The binder covered a largely hydrophobic helical face of a BadM/Rrf2 family transcriptional regulator from Nitratidesulfovibrio, along with its N-terminus and a stretch toward its C-terminus. The structures and outcomes described here are a model's predictions, and none was measured.

Target: MKLTARTRYAARVLVALAVHGTEGPLTTTALSRHTDISVQFLEQILKDLRRAGLTASARGAMGGHRLALPPTKISLGTVVRLMEGGIRIAEHCDLPATPGDRLTCLGWTRAADAVESALDSITLDDLAKGLPDLTDHDTPPDGTAHADRPGA

Starting design, a 72-residue minibinder: SSGETYTIPQVAMMLYIAMQNGILDQKDFGLAFIMANELDEGDNGELTEEEFSALLDFVEALAERLRRRRRQ

Predicted complex (target, then binder):
């Protein structure tokens, strides 16, 4: 199974908060600029994230959105579980009919568990730091491969 | 003109095997899985050959980084 666009955008919003929200809450408009997500869609994502306890909002002139937990305490695995209920690679494993089918489905299950464990090992802090060994100007490797990066 | 495509589960299995053979560590396996989902422009759970080639370039960059870390 693939990750939904809603989950990928939720991860993008959380990373933007980790990167750009260090000096205070970010408005929905600022998050829209950082994430390239429409304000309308972004408000729906932020509602889900607040309900899940991953963000909080502040009211008033200095209002906006912030992470509810330190970036080191929020993993991509947590985000995926909250948005989707976990990782499922459900192909032809609903009814394995033979020992060979059962062995194949065991392999798919191990891969799915490994994906979830790997996502649990990746924090928003890791993503905010741009995983420093890949330099930003080679490819856009920060889990959102949609922007060119000149010379940095 | 086969129009060959790769499903996200197939890609995840290939990446898992790469991790099991030490080509990727656990974090890089997860990042490659996320990249595969981002590269799926059709949003249909399948990568085109071009999208899969882009994923392999990303995986090679991760693998090279890991090899450099292991030599320190």
């Amino acid at each position: 199974m693939k990750l939904t666009a809603r989950t990928r955008y939720a991860a993008r919003v959380l990373v933007a908060l980790a990167v750009h929200g260090t000096e205070g809450p970010l408005t929905t408009t600022a998050l829209s600029r950082h994430t390239d997500i429409s304000v309308q869609f972004l408000e729906q994502i932020l509602k889900d994230l607040r309900r899940a306890g991953l963000t909080a909002s502040a009211r008033g002139a200095m209002g906006g959105h912030r992470l509810a937990l330190p970036p080191t305490k929020i993993s991509l695995g947590t985000v995926v579980r909250l948005m989707e209920g976990g990782i499922r690679i459900a192909e032809h494993c609903d009814l394995p009919a033979t020992p060979g089918d059962r062995l194949t489905c065991l392999g798919w299950t191990r891969a799915a568990d490994a994906v979830e464990s790997a996502l649990d090992s990746i924090t928003l802090d890791d993503l905010a730091k741009g995983l420093p060994d890949l330099t930003d100007h080679d490819t856009p490797p920060d889990g959102t491969a949609h922007a060119d990066r000149p010379g940095a | 003109s086969s129009g060959e495509t790769y499903t996200i589960p197939q890609v995840a299995m290939m990446l898992y095997i790469a991790m099991q053979n030490g080509i990727l560590d656990q974090k890089d396996f997860g990042l490659a899985f996320i990249m595969a989902n981002e590269l799926d422009e059709g949003d249909n759970g399948e990568l085109t050959e071009e999208e899969f080639s882009a994923l392999l370039d990303f995986v090679e960059a991760l693998a090279e980084r890991l090899r450099r870390r292991r030599r320190q």

## Mutant 1: Q26K

Binder Q26, in helix 2, rested against target A118. The Q26K mutant was predicted to engage the target about as strongly as the running best, here the starting design, and was not kept. Lysine retained A118 and hydrogen-bonded to target S117, but a probably exposed bond like this may gain little over bonding to water.

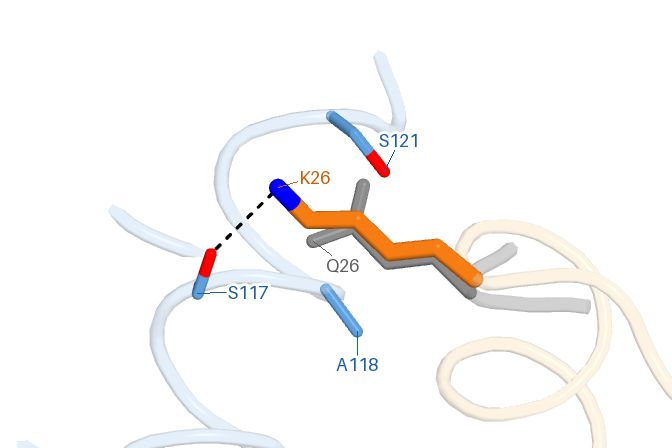
Q26K beside target S117, A118 and S121, with the old side chain gray, the new one orange and target residues blue. The close-ups each come from a single predicted structure, whose polar contacts are dashed; some don't hold up in repeat predictions, and the text doesn't count them.

## Mutant 2: P9A and Y16F

In helix 1, binder P9 touched target I89 and W108, and Y16 touched A111 and A114. Carrying P9A and Y16F, the binder was probably stronger, and it became the running best. Alanine retained only W108, while phenylalanine added target R110. Dropping the hydroxyl may have suited the alanine patch, though neither edit was tested alone.

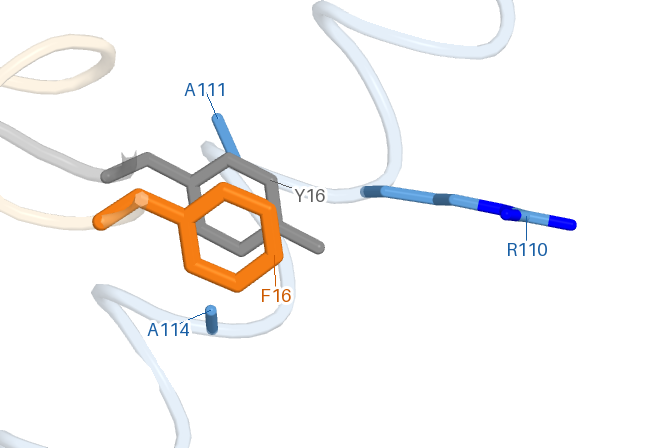
Y16F with target R110, A111 and A114.

## Mutant 3: M35W and N37F

In helix 2, binder M35 had no lasting target contact, while N37 hydrogen-bonded to the backbone of target L3. M35W and N37F likely made the binder far looser than the running best. Tryptophan found no partner. Phenylalanine touched target M1, L3 and R8 but could not form the hydrogen bond. The binder moved and its F33 left target L3 and I87, suggesting a disturbed fit.

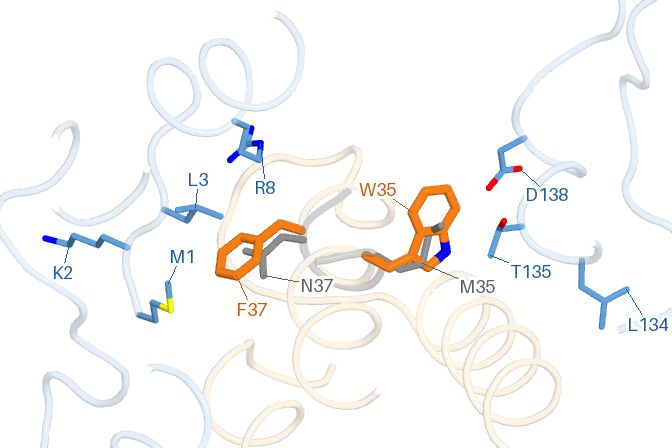
N37F and M35W with target residues including M1, L3, R8 and L134.

## Mutant 4: F29V and L31I

In helix 2, binder F29 covered target A114, V115 and A118, and L31 met I122 and L131. F29V with L31I was likely very detrimental to binding. Valine reached only A118 and isoleucine only L131. These β-branched side chains probably covered the hydrophobic face less well, and valine also favors helices less.

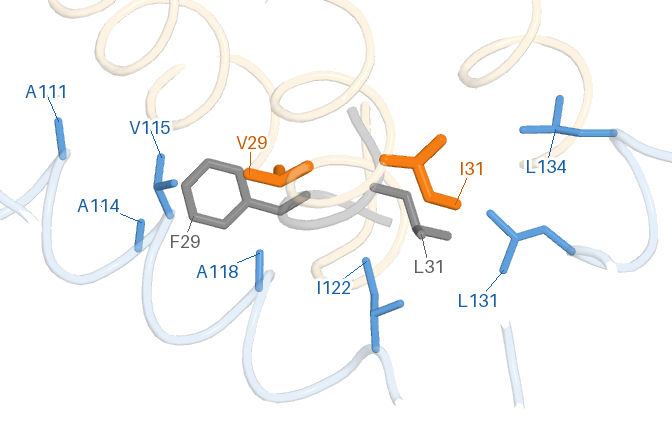
F29V and L31I with target residues including A114, V115, A118, I122 and L131.

## Mutant 5: F16H

Binder F16 lay across target R110, A111 and A114. Per the model, binding moved downward after F16H. Histidine held only A114, suggesting that this patch preferred a larger, less polar ring.

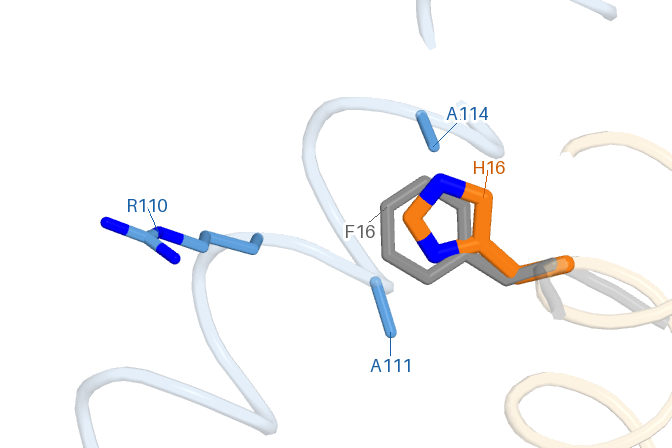
F16H with target R110, A111 and A114.

## Mutant 6: N37E and D57F

Binder N37 bonded to the target L3 backbone, while D57, in helix 3, had no persistent target partner. Introduced together, N37E and D57F gave a severely compromised predicted affinity. Glutamate preserved the bond and added a salt bridge to target K2, and F57 stayed off the target. Yet binder F33 again lost L3 and I87, which may have outweighed the new bridge.

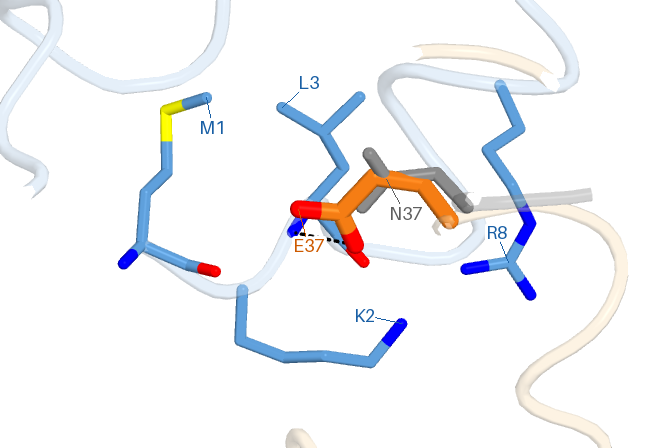
N37E with target M1, K2, L3 and R8.

## Mutant 7: M19F

Binder M19, in helix 1, made no regular contact with the target. The M19F mutant was predicted to engage the target more strongly and became the running best. Phenylalanine also stayed clear, although binder Q26 gained target S121. The contacts did not explain the gain; firmer packing within the binder was one possibility.

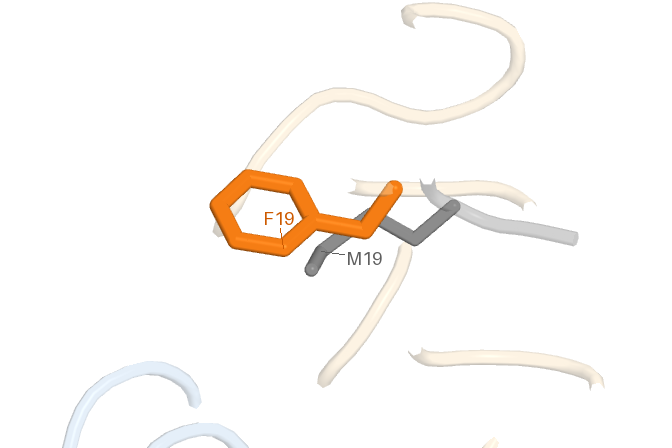
M19F, with no target residue near enough to draw.

## Mutant 8: Q26Y and E41A

Binder Q26 touched target A118 and S121, and loop residue E41 sat near the like-charged target D142. Carrying Q26Y and E41A, the binder was probably much weaker than the running best. Tyrosine met S117 and A118 but not S121, which binder K27 also lost. Alanine removed the like-charge pairing, so the ring's bulk was a plausible but unproven cause.

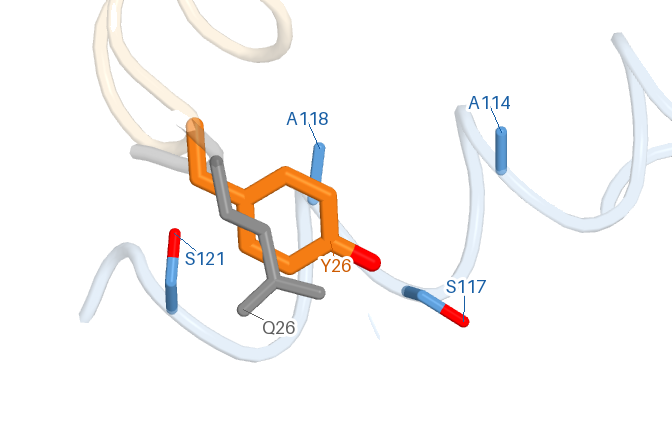
Q26Y with target A114, S117, A118 and S121.

## Mutant 9: M13Y and L39V

Binder M13, in helix 1, met target G107, W108 and A111, while L39, in helix 2, had no consistent target contact. M13Y and L39V likely left the binder neither tighter nor looser, and were not kept. Tyrosine touched the same residues and valine none, suggesting room at position 13 but no reward for a ring.

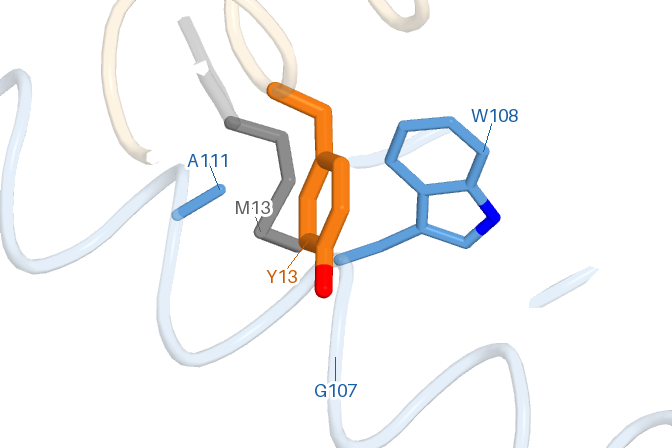
M13Y with target G107, W108 and A111.

## Mutant 10: K27E

Binder K27, in helix 2, lay along target S121 and I122 and formed a salt bridge with D126. K27E was likely detrimental to binding. Glutamate still touched I122 but placed a negative charge near D126, probably turning attraction into repulsion.

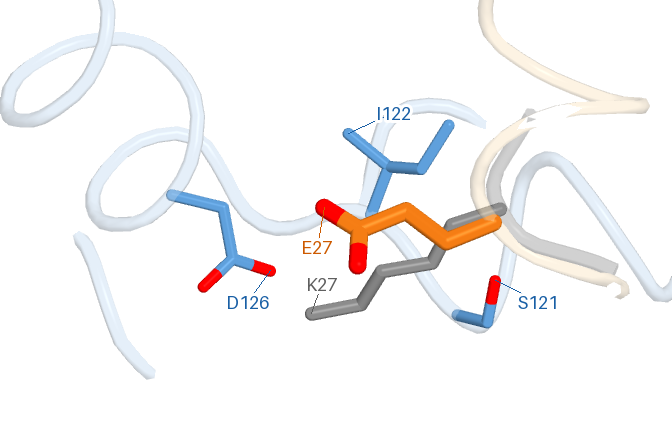
K27E with target S121, I122 and D126.

## Mutant 11: I8K and F29Y

Binder I8, in helix 1, touched target M1 and K2, and F29 covered A114, V115 and A118. Per the model, binding fell sharply after I8K and F29Y. The mutant could not be placed reliably, so its contacts were unknown. A positive charge near target K2 or a hydroxyl on the hydrophobic face could each have been costly.

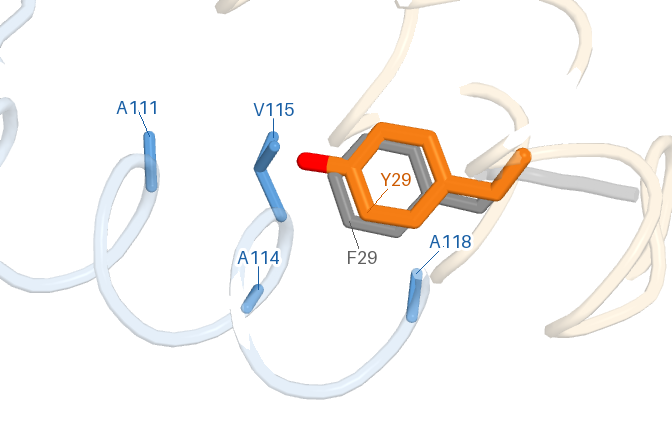
F29Y with target A111, A114, V115 and A118.

## Mutant 12: N37Y and N44V

Binder N37 bonded to the target L3 backbone, and loop residue N44 grazed K2. Introducing N37Y and N44V greatly reduced the predicted affinity. Tyrosine bonded to the target M1 backbone instead, valine lost touch, and the binder settled differently. As in every mutant replacing N37, binder F33 lost L3 and I87, hinting that longer side chains crowded this corner, though each came with another edit.

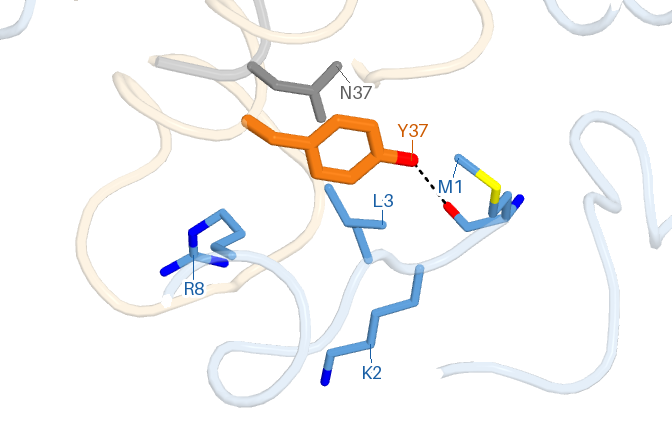
N37Y with target M1, K2, L3 and R8.

## Mutant 13: F33N and F58Y

Binder F33, in helix 2, sat among target M1, L3, I87, V115 and L119, and F58, in helix 3, touched L134. With F33N and F58Y, the binder was predicted to engage the target far less strongly. Tyrosine retained L134, but asparagine reached only V115, probably leaving a hydrophobic pocket underfilled.

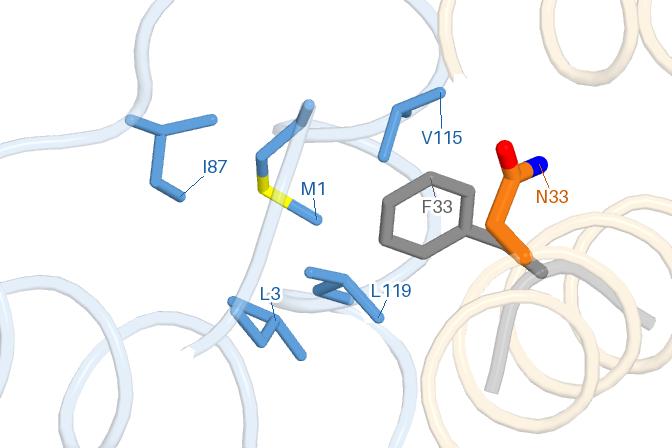
F33N with target M1, L3, I87, V115 and L119.

## Mutant 14: E38N and D43V

Binder E38, in helix 2, formed a salt bridge with target R12, and loop residue D43 formed bridges with K2 and R8. Carrying E38N and D43V, the binder was probably far weaker. Asparagine only brushed R8, valine lost contact, and the binder changed position. This basic patch appeared to need an acidic partner, though the two edits' shares were unresolved.

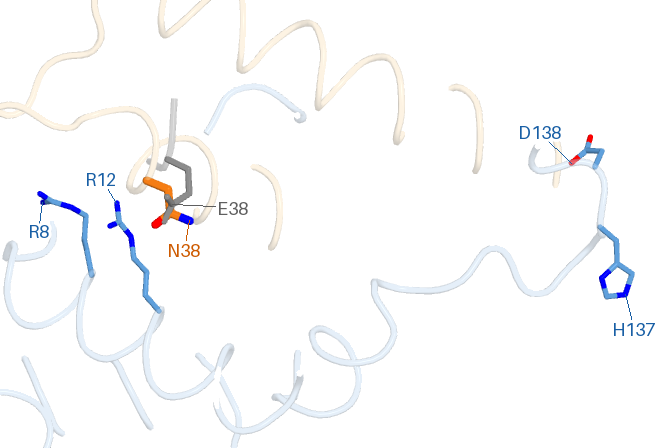
E38N with target R8, R12, H137 and D138.

## Mutant 15: F33L

Binder F33 occupied the pocket formed by target M1, L3, I87, V115 and L119. F33L likely made the binder much looser. Leucine, like asparagine, reached only V115. This lone edit suggested that hydrophobicity was insufficient without an aromatic ring's reach.

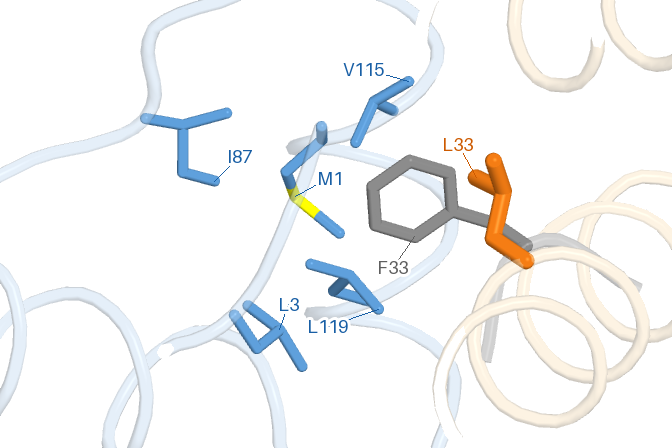
F33L with target M1, L3, I87, V115 and L119.

## Mutant 16: A9D and F33Y

Binder A9 touched target W108, and F33 filled the pocket between L3 and V115. A9D with F33Y was likely beneficial for binding, and the mutant became the running best. Both new side chains hydrogen-bonded to the target M1 backbone, while aspartate retained W108 and tyrosine retained L3, I87, V115 and L119. Anchoring the N-terminus may have outweighed the loss of binder E38's salt bridge to target R12, but neither edit could be credited alone.

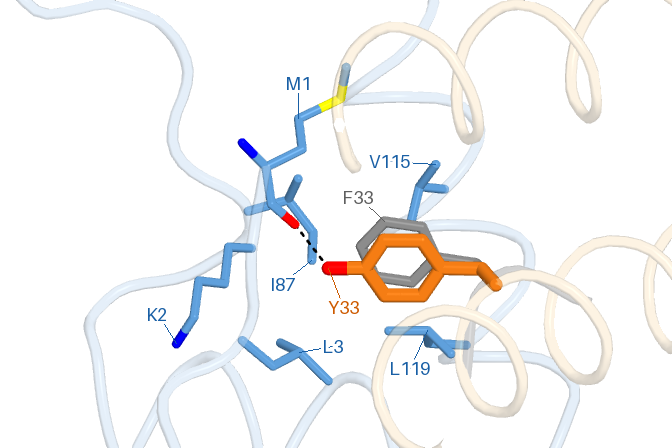
F33Y with target M1, K2, L3, I87, V115 and L119.

## Mutant 17: G30I and Y33A

In helix 2, binder G30 skimmed target A118, L119 and I122, while Y33 filled the pocket and bonded to M1. Per the model, binding dropped steeply after G30I and Y33A. No dependable binding arrangement emerged. Alanine presumably emptied the pocket, and isoleucine may have clashed where glycine let the helices approach.

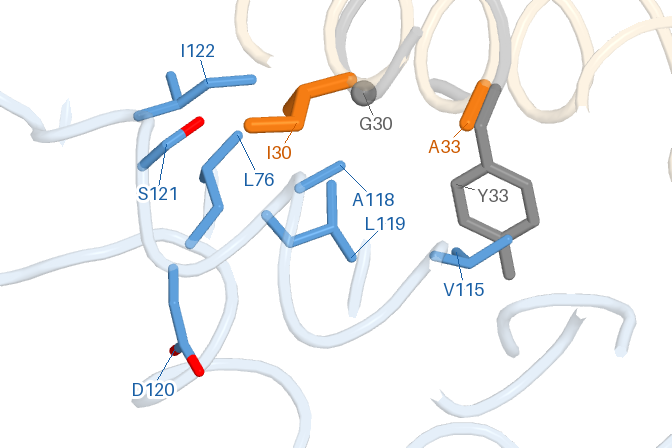
Y33A and G30I laid onto the earlier design's pose, with target residues including V115, A118, L119 and I122.

## Mutant 18: I8L and N44R

Binder I8 touched target K2, and N44 grazed the same residue. Introduced together, I8L and N44R compromised the predicted affinity. Both new side chains stayed by K2, while contact with target M1 passed from binder D9's side to Y33's, leaving their hydrogen bonds in place. Arginine may have been repelled by K2, but the contacts gave no clear explanation.

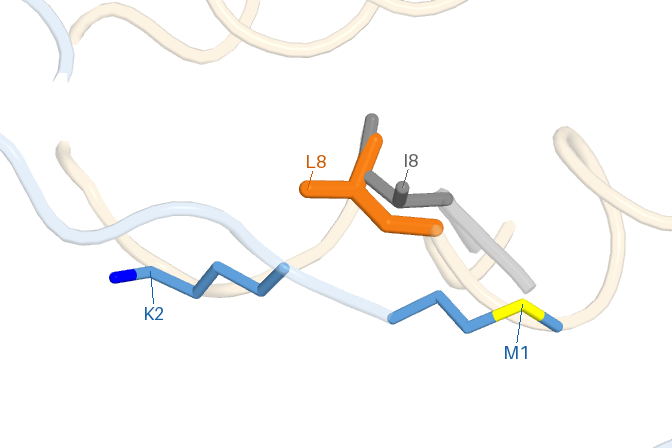
I8L with target M1 and K2.

## What the target wants

The best design was mutant 16, which carried P9D, Y16F, M19F and F33Y relative to the start and was predicted to bind far better, with a confidently modelled interface.

Final design: SSGETYTIDQVAMMLFIAFQNGILDQKDFGLAYIMANELDEGDNGELTEEEFSALLDFVEALAERLRRRRRQ

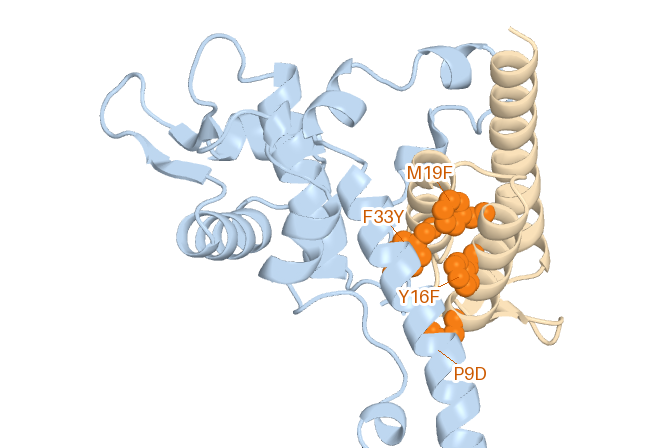
The final complex, with the target pale blue, the binder pale orange and side chains differing from the start as orange spheres.

The predictions favored a large aromatic at binder position 33, reaching target L3, I87, V115 and L119. The best combination paired tyrosine there with binder D9, both bonded to the target M1 backbone. Along the target's helical face, they favored binder F16 over A111 and A114, F29 over V115 and A118, and L31 against I122 and L131. Binder I34 and L62 supplied further hydrophobic contact, though neither was varied, and F19 helped without touching the target.

Around this core, they favored a positive charge at binder position 27 facing target D126, an acid at 43 facing K2 and R8, and a compact N37 bonded to the L3 backbone. Lysine at 26 and tyrosine at 13 appeared tolerated.

The clearest things to avoid were a smaller side chain at 33, histidine at 16 and an acid at 27. Paired edits also cautioned against longer side chains at 37, bulk at 26 or 30, changes at 29 and 31, removing the acids at 38 and 43 together, and positive charge near target K2.